# A minibinder against a bacterial stress-response A/B barrel protein

The target was a bacterial stress-response A/B barrel domain-containing protein, and the starting design was a minibinder of 93 residues.

Target sequence: MFQILGAGMLVAATLLPAQAQQTTAAAERRFLHHVFFTLKRPGNAEDRAKLIAALQKLAATPTIRSYQIGQHAGTTRDVVQRGYDLSWTVAFDSPADQEAYQDHPIHLDFVRDNAALWSKVVVYDTVPAG

Starting design: MEIDFVDEDGDRYRLLPKPPEPVGDGRLLFVPVVLERRDGRRYRFYLFLEYDPDDSDDDSIRVTLAMGLPPEVTEEFIRRVIRRLRAEGVLPS

A model of the two together, with the target as the first chain:
Amino acid sequence: MFQILGAGMLVAATLLPAQAQQTTAAAERRFLHHVFFTLKRPGNAEDRAKLIAALQKLAATPTIRSYQIGQHAGTTRDVVQRGYDLSWTVAFDSPADQEAYQDHPIHLDFVRDNAALWSKVVVYDTVPAG
Amino acid sequence: MEIDFVDEDGDRYRLLPKPPEPVGDGRLLFVPVVLERRDGRRYRFYLFLEYDPDDSDDDSIRVTLAMGLPPEVTEEFIRRVIRRLRAEGVLPS
């Protein structure tokens, strides 16, 4: 329960606190790997579709706990970075699991087969601040 | 395989290459390399190499793409890595 949506009492109806707590704990992964791809050919639908399909295969890497393949949300505030085509946000349990992901044959195949699709990759790797 | 490697400045590393693999129609060779410093830190980078089949000179190997390089790594560093990998039989001759 516990989206607090306003003043007064706030209740999440059927999704119980224990399930919400367990989901919250999973979302608090120790290592987040945030990757932003800029395609070499901007707007190319075939290249975009190929990268999405390749990321779906990459998601099978055993150390990944959760992921999102994303696109720009279309928000326009001056602090919003707009210079990418696709995002790959991945949660791992530890820095060691992220390193195992990088060494995994699925990841090596991803780089081998798809590196020609992008002109730029920006990565933000994060751990909990404390 | 672990290969002792010395860069152009005399600094020592271990190279841990993965088996090279052909890319696409086989014109390029994909070579993933782990570079391990003396303190145990590891850097992972990927080389895409093209051989001229008519030229046996080590310097004729072209790097068509390099990804994941640490910012301090120079073109000379990469050329030395390639020569070392070839001398160790990791790369086709």

All structures and binding changes described here were predicted by computation, not observed in experiments.

The binder laid its β-strands across a mostly helical stretch of the target. Binder F30, P32, Y46 and F48 covered a patch formed by target L108, V111, R112 and A115. On one flank, binder R44 formed a salt bridge with target D103, and on the other, binder M67 met target W118. Each variant was made from the best design so far, called the reference, and compared with it. All substitutions were in the binder.

## 1. R62V

R62, in the binder's sixth strand, had no steady contact with the target. In the model, R62V appeared to improve binding, and the variant became the reference. Valine made no contact either, although binder F48 now also reached target V111. A β-branched residue may have steadied the strand, an indirect effect at most.

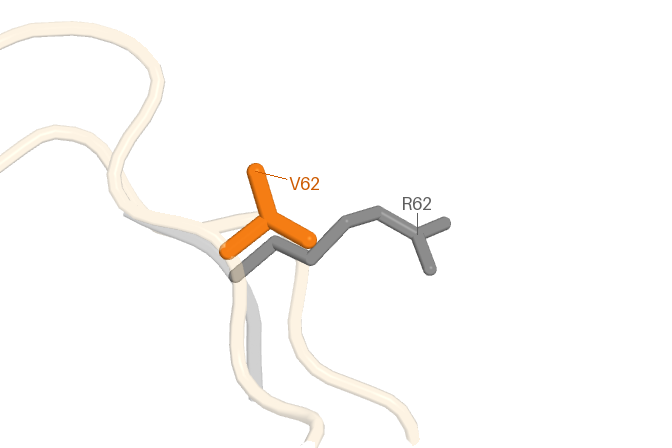
R62V, with no target residue near enough to draw; close-ups show old side chains in gray, new ones in orange and target residues in blue. Only one of the repeated predictions is pictured each time, with dashes for its possible hydrogen bonds; the text goes by what most predictions agree on, which may be fewer bonds.

## 2. V23I+Y46E

V23, in the third strand, touched target R112, while Y46, in the fifth, rested against target V111. Modelled with the target, V23I+Y46E seemed a far weaker binder and was dropped. It could not be placed reliably on the target. Exchanging an aromatic ring for a charge beside a hydrophobic valine was the likelier cause, though the substitutions were not separated.

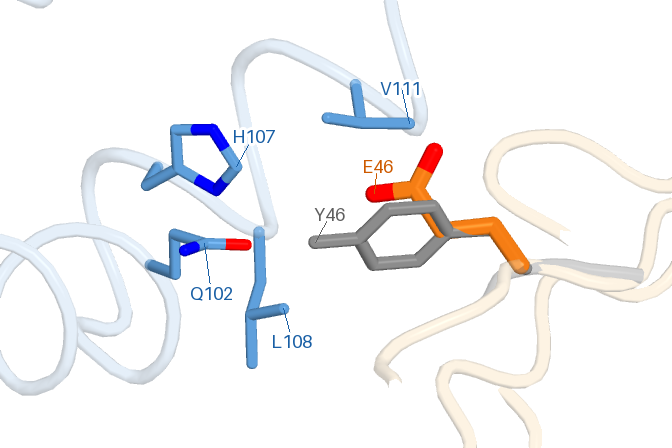
Y46E laid onto the reference pose, with target Q102, H107, L108 and V111.

## 3. F48I

From the fifth strand, F48 spanned target V111, R112 and A115. With F48I, recognition was predicted to deteriorate sharply, and phenylalanine stayed. No dependable binding arrangement emerged. Isoleucine is also hydrophobic, so the loss suggested a need for the ring's reach and flat face.

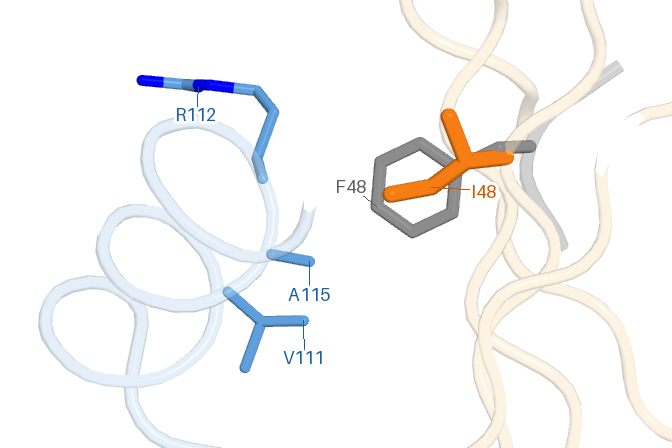
F48I beside target V111, R112 and A115.

## 4. V23Y

Binder V23 lay against target R112. Introduced into the reference, V23Y produced a computed loss in binding and was not kept. Tyrosine found no steady partner, and binder E21 lost its salt bridge to target R112. New bridges, from binder R14 to target D103 and binder R42 to target E99, apparently did not compensate. The larger side chain may have fitted this edge poorly.

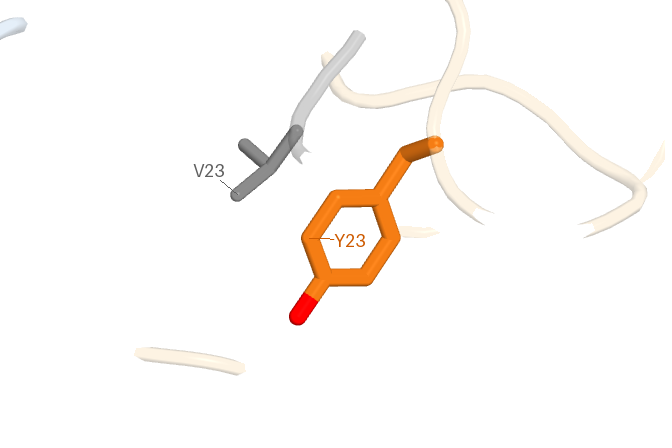
V23Y, with the reference laid onto the new pose and no target residue close enough to show.

## 5. F48E

The ring of F48 covered target V111, R112 and A115. F48E appeared to leave the modelled binder much worse at binding, and the reference stood. The position of the binder became uncertain. Glutamate could in principle pair with target R112, but it probably could not replace a broad nonpolar contact, much as isoleucine had not.

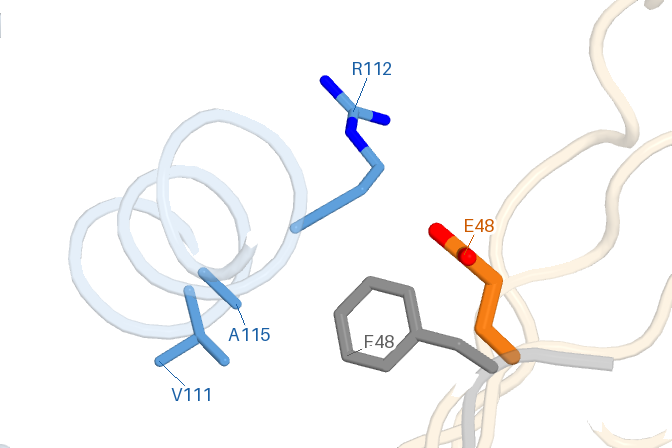
F48E with target V111, R112 and A115.

## 6. F30I

F30, in the fourth strand, sat among target L108, V111 and R112. The modelled F30I variant was seemingly a far weaker binder and was set aside. No trustworthy complex was obtained. A shorter, branched side chain presumably could not fill the space between these neighbouring helical turns.

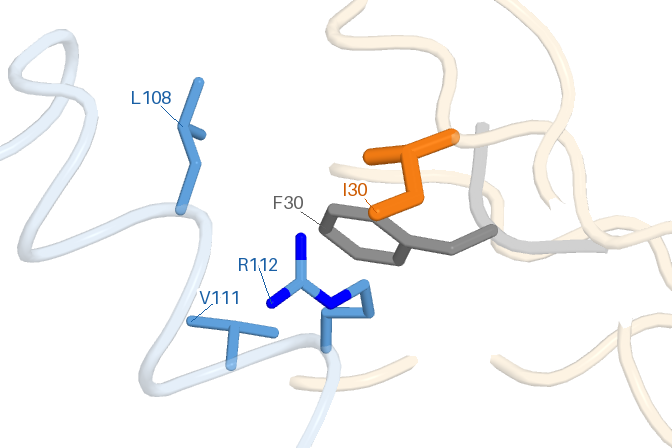
F30I laid onto the reference pose, with target L108, V111 and R112.

## 7. K18A

K18 reached from a binder loop to target L108. Recognition was expected to deteriorate with K18A, so the reference was unchanged. Alanine made no steady contact, and binder E21 and V23 both let go of target R112, although the new salt bridges seen with V23Y reappeared. Lysine's long hydrocarbon stem had probably provided useful cover for the leucine.

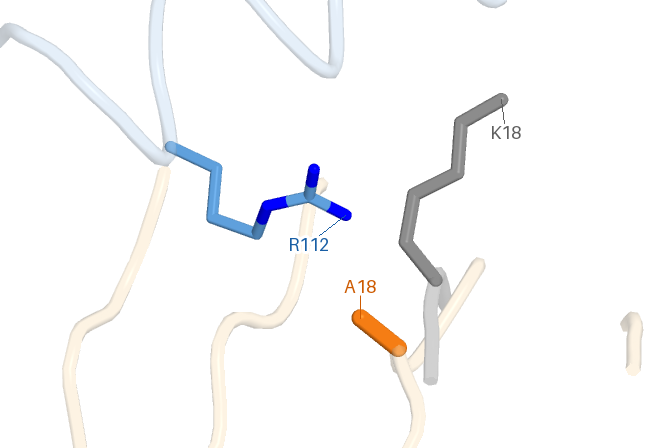
K18A and target R112, with the reference laid onto the new pose.

## 8. K18Y+G24D

K18 touched target L108, whereas G24, also in a loop, had no steady partner. Together, K18Y+G24D produced a predicted gain in binding, and both were carried forward.

Y18 lay against target L108 and R112 and hydrogen-bonded to both the backbone and side chain of target D109. Binder R42 gained a salt bridge to target E99. Binder E21 and V23 disengaged from target R112, and E21 also escaped the like charge of target D109. Tyrosine's pairing of a ring with a hydroxyl plausibly suited this partly polar surface. D24 made no steady contact, but its contribution could not be separated.

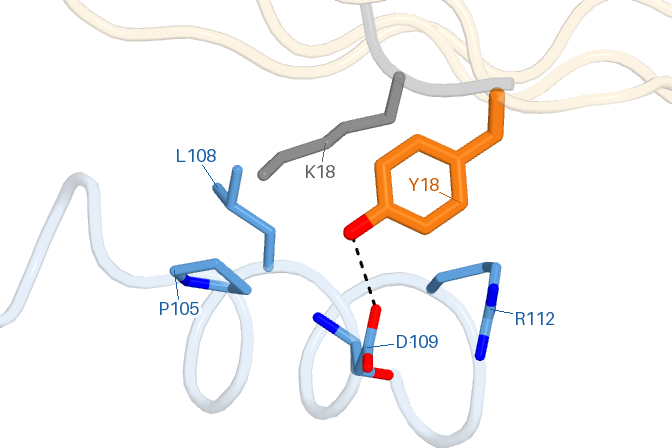
K18Y with target P105, L108, D109 and R112, the reference laid onto the new pose.

## 9. T64A+A87E

Neither T64, in the sixth strand, nor A87, in the binder's helix, steadily touched the target. In the model, T64A+A87E appeared to weaken binding greatly, and the pair was discarded. The new residues made no contact either. Binder Y18 lost its hold on target R112 and the side chain of target D109, and binder R42 lost its bridge, while binder E21 and V23 returned to R112. Any effect was presumably transmitted through the binder's fold.

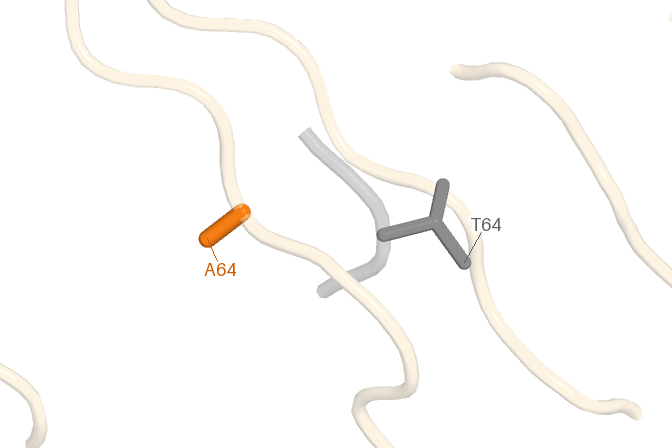
T64A, with the reference laid onto the new pose and no target residue within drawing range.

## 10. Y18R+V63K

Y18 engaged target L108, D109 and R112, while V63, in the sixth strand, had no steady contact. The Y18R+V63K variant was modelled as a weaker binder and was not retained. R18 still touched target L108 and formed a salt bridge with target D109, but stood near the like charge of target R112. Binder L65 also left target A115. Repulsion may have offset the new bridge, though K63, which found no partner, could have contributed.

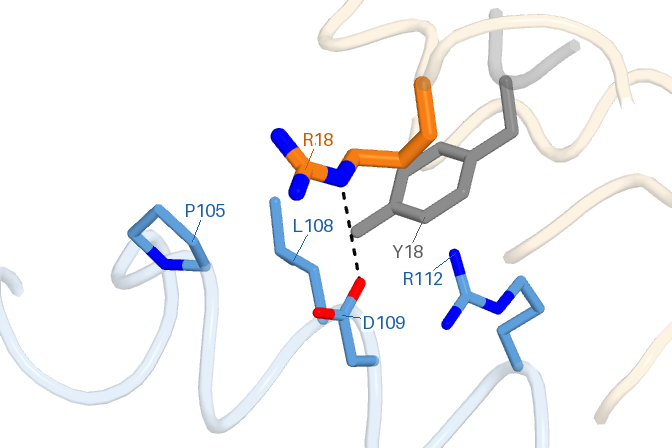
Y18R among target P105, L108, D109 and R112.

## 11. Y18G+F30Y

Y18 held target L108, D109 and R112, and F30 now lay against target V111 and R112. With Y18G+F30Y, predicted recognition deteriorated severely, and neither was kept. The binder shifted: G18 had no steady contact, Y30 retained only target R112, and binder P32 lost target L108. Both removing the loop's side chain and adding a hydroxyl to a nonpolar contact could have been costly.

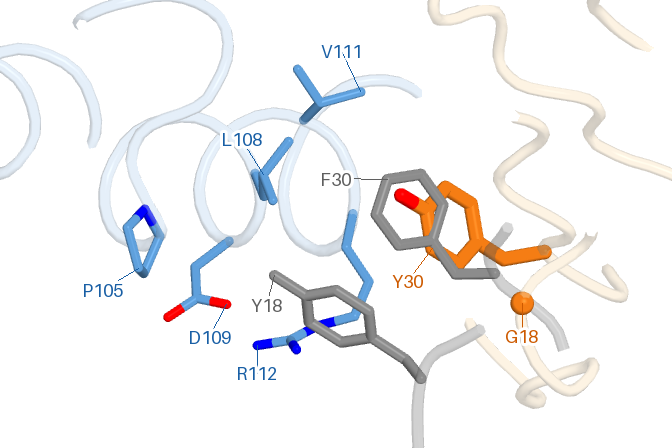
Y18G+F30Y with target P105, L108, D109, V111 and R112.

## 12. T64A

T64, which had no steady target contact, was next replaced alone. T64A produced a large computed loss in binding, so threonine remained. Alanine touched nothing steadily, and binder E21 regained its bridge to target R112, which did not explain the result. Threonine favors β-strands and may have supported the sheet. This substitution alone could have accounted for the loss in variant 9.

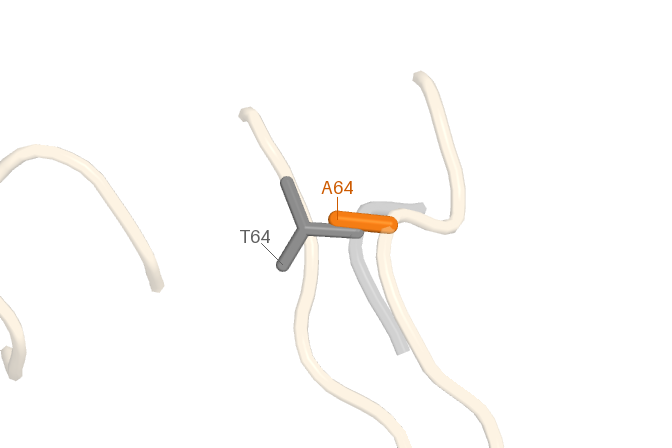
T64A, with no target residue near enough to appear.

## 13. L65T

L65, in the sixth strand, touched target A115. In the model, L65T appeared to leave the binder better at binding, and it joined the reference. Threonine had no steady contact, but the binder shifted and the backbone of its A66 formed a hydrogen bond to target W118. The smaller, strand-favoring residue may have let this edge settle into a better position.

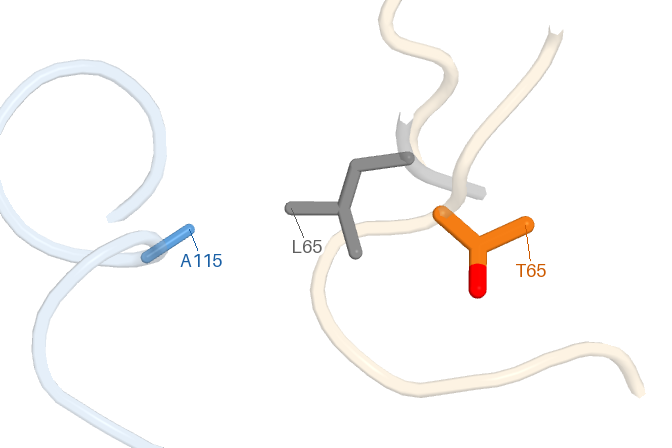
L65T next to target A115.

## 14. F30L+P32M

In the fourth strand, F30 contacted target V111 and R112, and P32 contacted target L108. The modelled F30L+P32M variant seemed a much weaker binder and was rejected. Both new residues kept the same partners, so the contacts offered little explanation. Leucine may have fitted less closely than the ring, or losing proline may have altered the strand's shape.

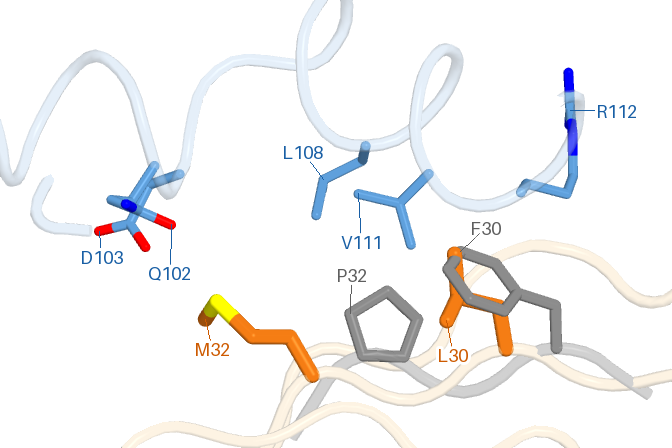
F30L+P32M with target Q102, D103, L108, V111 and R112.

## 15. L16I+R44P

Loop residue L16 only grazed target L108. R44, in the fifth strand, lay along target E99 and Q102 and formed salt bridges with target E99 and D103. Recognition was predicted to fall steeply with L16I+R44P, and the reference stood. The model found no convincing placement. Proline was the likelier culprit, since it removes the positive charge and disrupts backbone hydrogen bonding in a sheet, but it was not tested alone.

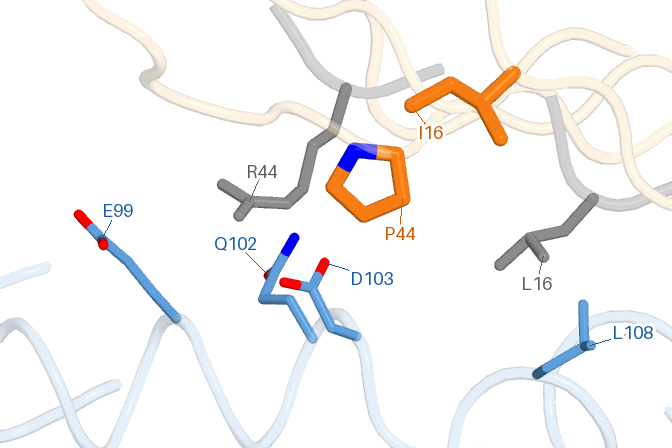
L16I+R44P with target E99, Q102, D103 and L108.

## 16. P19L

P19 followed Y18 in the binder loop and had no steady target contact. P19L produced essentially no net change in predicted binding and was not adopted. The binder shifted, but leucine gained no partner, suggesting that this position mattered little to recognition.

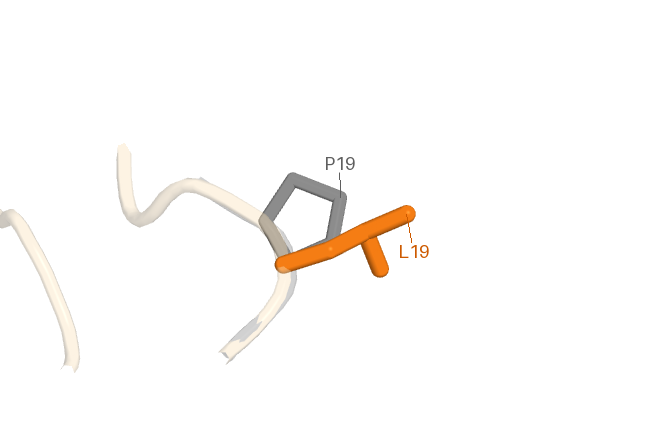
P19L, with no target residue close enough to draw.

## 17. L16I+Y46F

L16 brushed target L108, and Y46 rested on target V111. In the model, L16I+Y46F appeared to make binding far worse, and both were dropped. I16 had no steady contact, while F46 touched target L108 and V111 in a shifted complex. Binder Y18 lost target R112 and its bond to the side chain of target D109, and binder E21 again approached D109's negative charge. Either the missing hydroxyl or the branched loop residue might have upset the alignment.

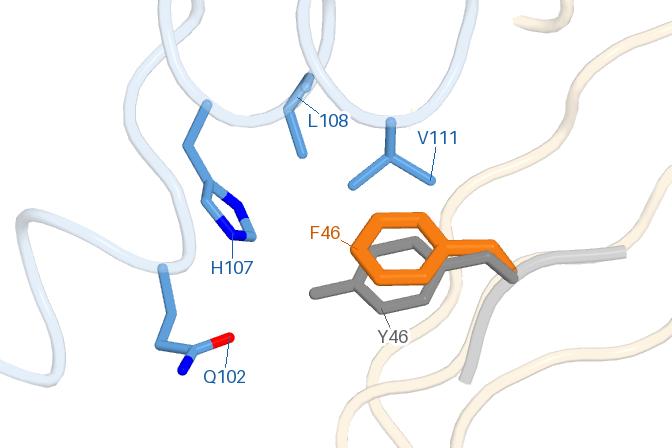
Y46F beside target Q102, H107, L108 and V111.

## 18. Y18R

Y18 still lay against target L108 and R112 and hydrogen-bonded to target D109. The Y18R variant was predicted to be a far weaker binder, so tyrosine stayed. Arginine kept target L108 but, as the binder shifted, bonded to the backbone of target D103. The links from binder R42, A66 and M67 to target E99, W118 and V111, respectively, were lost. Here and in variant 10, arginine seemed unable to reproduce tyrosine's fit beside the positive target R112.

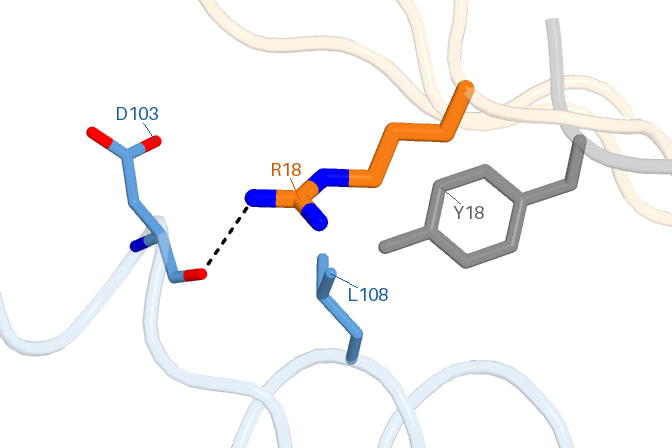
Y18R with target D103 and L108, the reference laid onto the new pose.

## 19. F30N

F30 covered target V111 and R112. With F30N, computed recognition deteriorated greatly, and phenylalanine was retained. The binder had no well-defined position on the target. A small polar amide was probably a poor substitute for a ring against valine and the hydrocarbon stem of arginine.

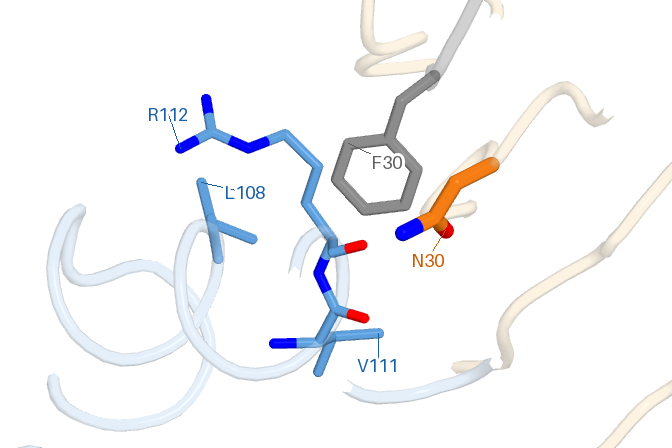
F30N with target L108, V111 and R112.

## The resulting design and what the target favored

The best design was variant 13, which carried K18Y+G24D+R62V+L65T and was predicted to bind far better than the start, with a confidently modelled interface.

Final design: MEIDFVDEDGDRYRLLPYPPEPVDDGRLLFVPVVLERRDGRRYRFYLFLEYDPDDSDDDSIVVTTAMGLPPEVTEEFIRRVIRRLRAEGVLPS

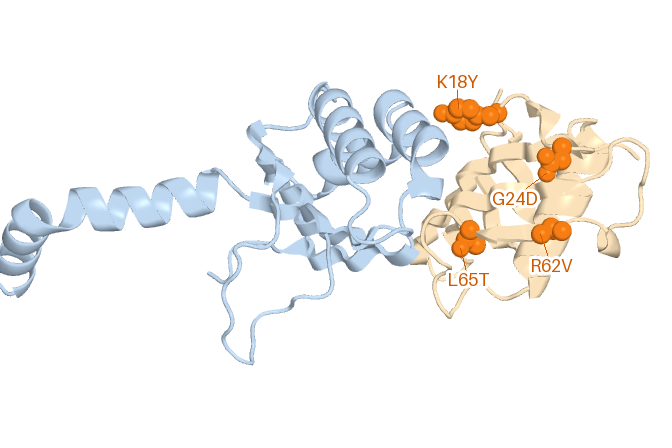
The final complex, with the target in pale blue, the binder in pale orange and side chains that differ from the start as orange spheres.

The predictions favored an aromatic centre over target L108, V111, R112 and A115, with phenylalanine at binder positions 30 and 48, tyrosine at 46 and proline alongside at 32. Every variant that altered these residues fared far worse, even with hydrophobic replacements, although positions 32 and 46 were changed only in combination with others.

Around that centre, the model preferred tyrosine at binder position 18, where it could cover target L108 and R112 while hydrogen-bonding to target D109. Binder R42 and R44 supplied positive charge to the acidic flank formed by target E99 and D103. At the opposite edge, threonine was favored over leucine at binder position 65, with the A66 backbone and the nonpolar M67 meeting target W118.

The predictions argued against placing acidic or small polar groups in the aromatic centre, against a tiny side chain or arginine at position 18, and probably against proline at 44. They also favored β-branched residues in the sixth strand, valine at 62 and threonine at 64, even though neither steadily touched the target.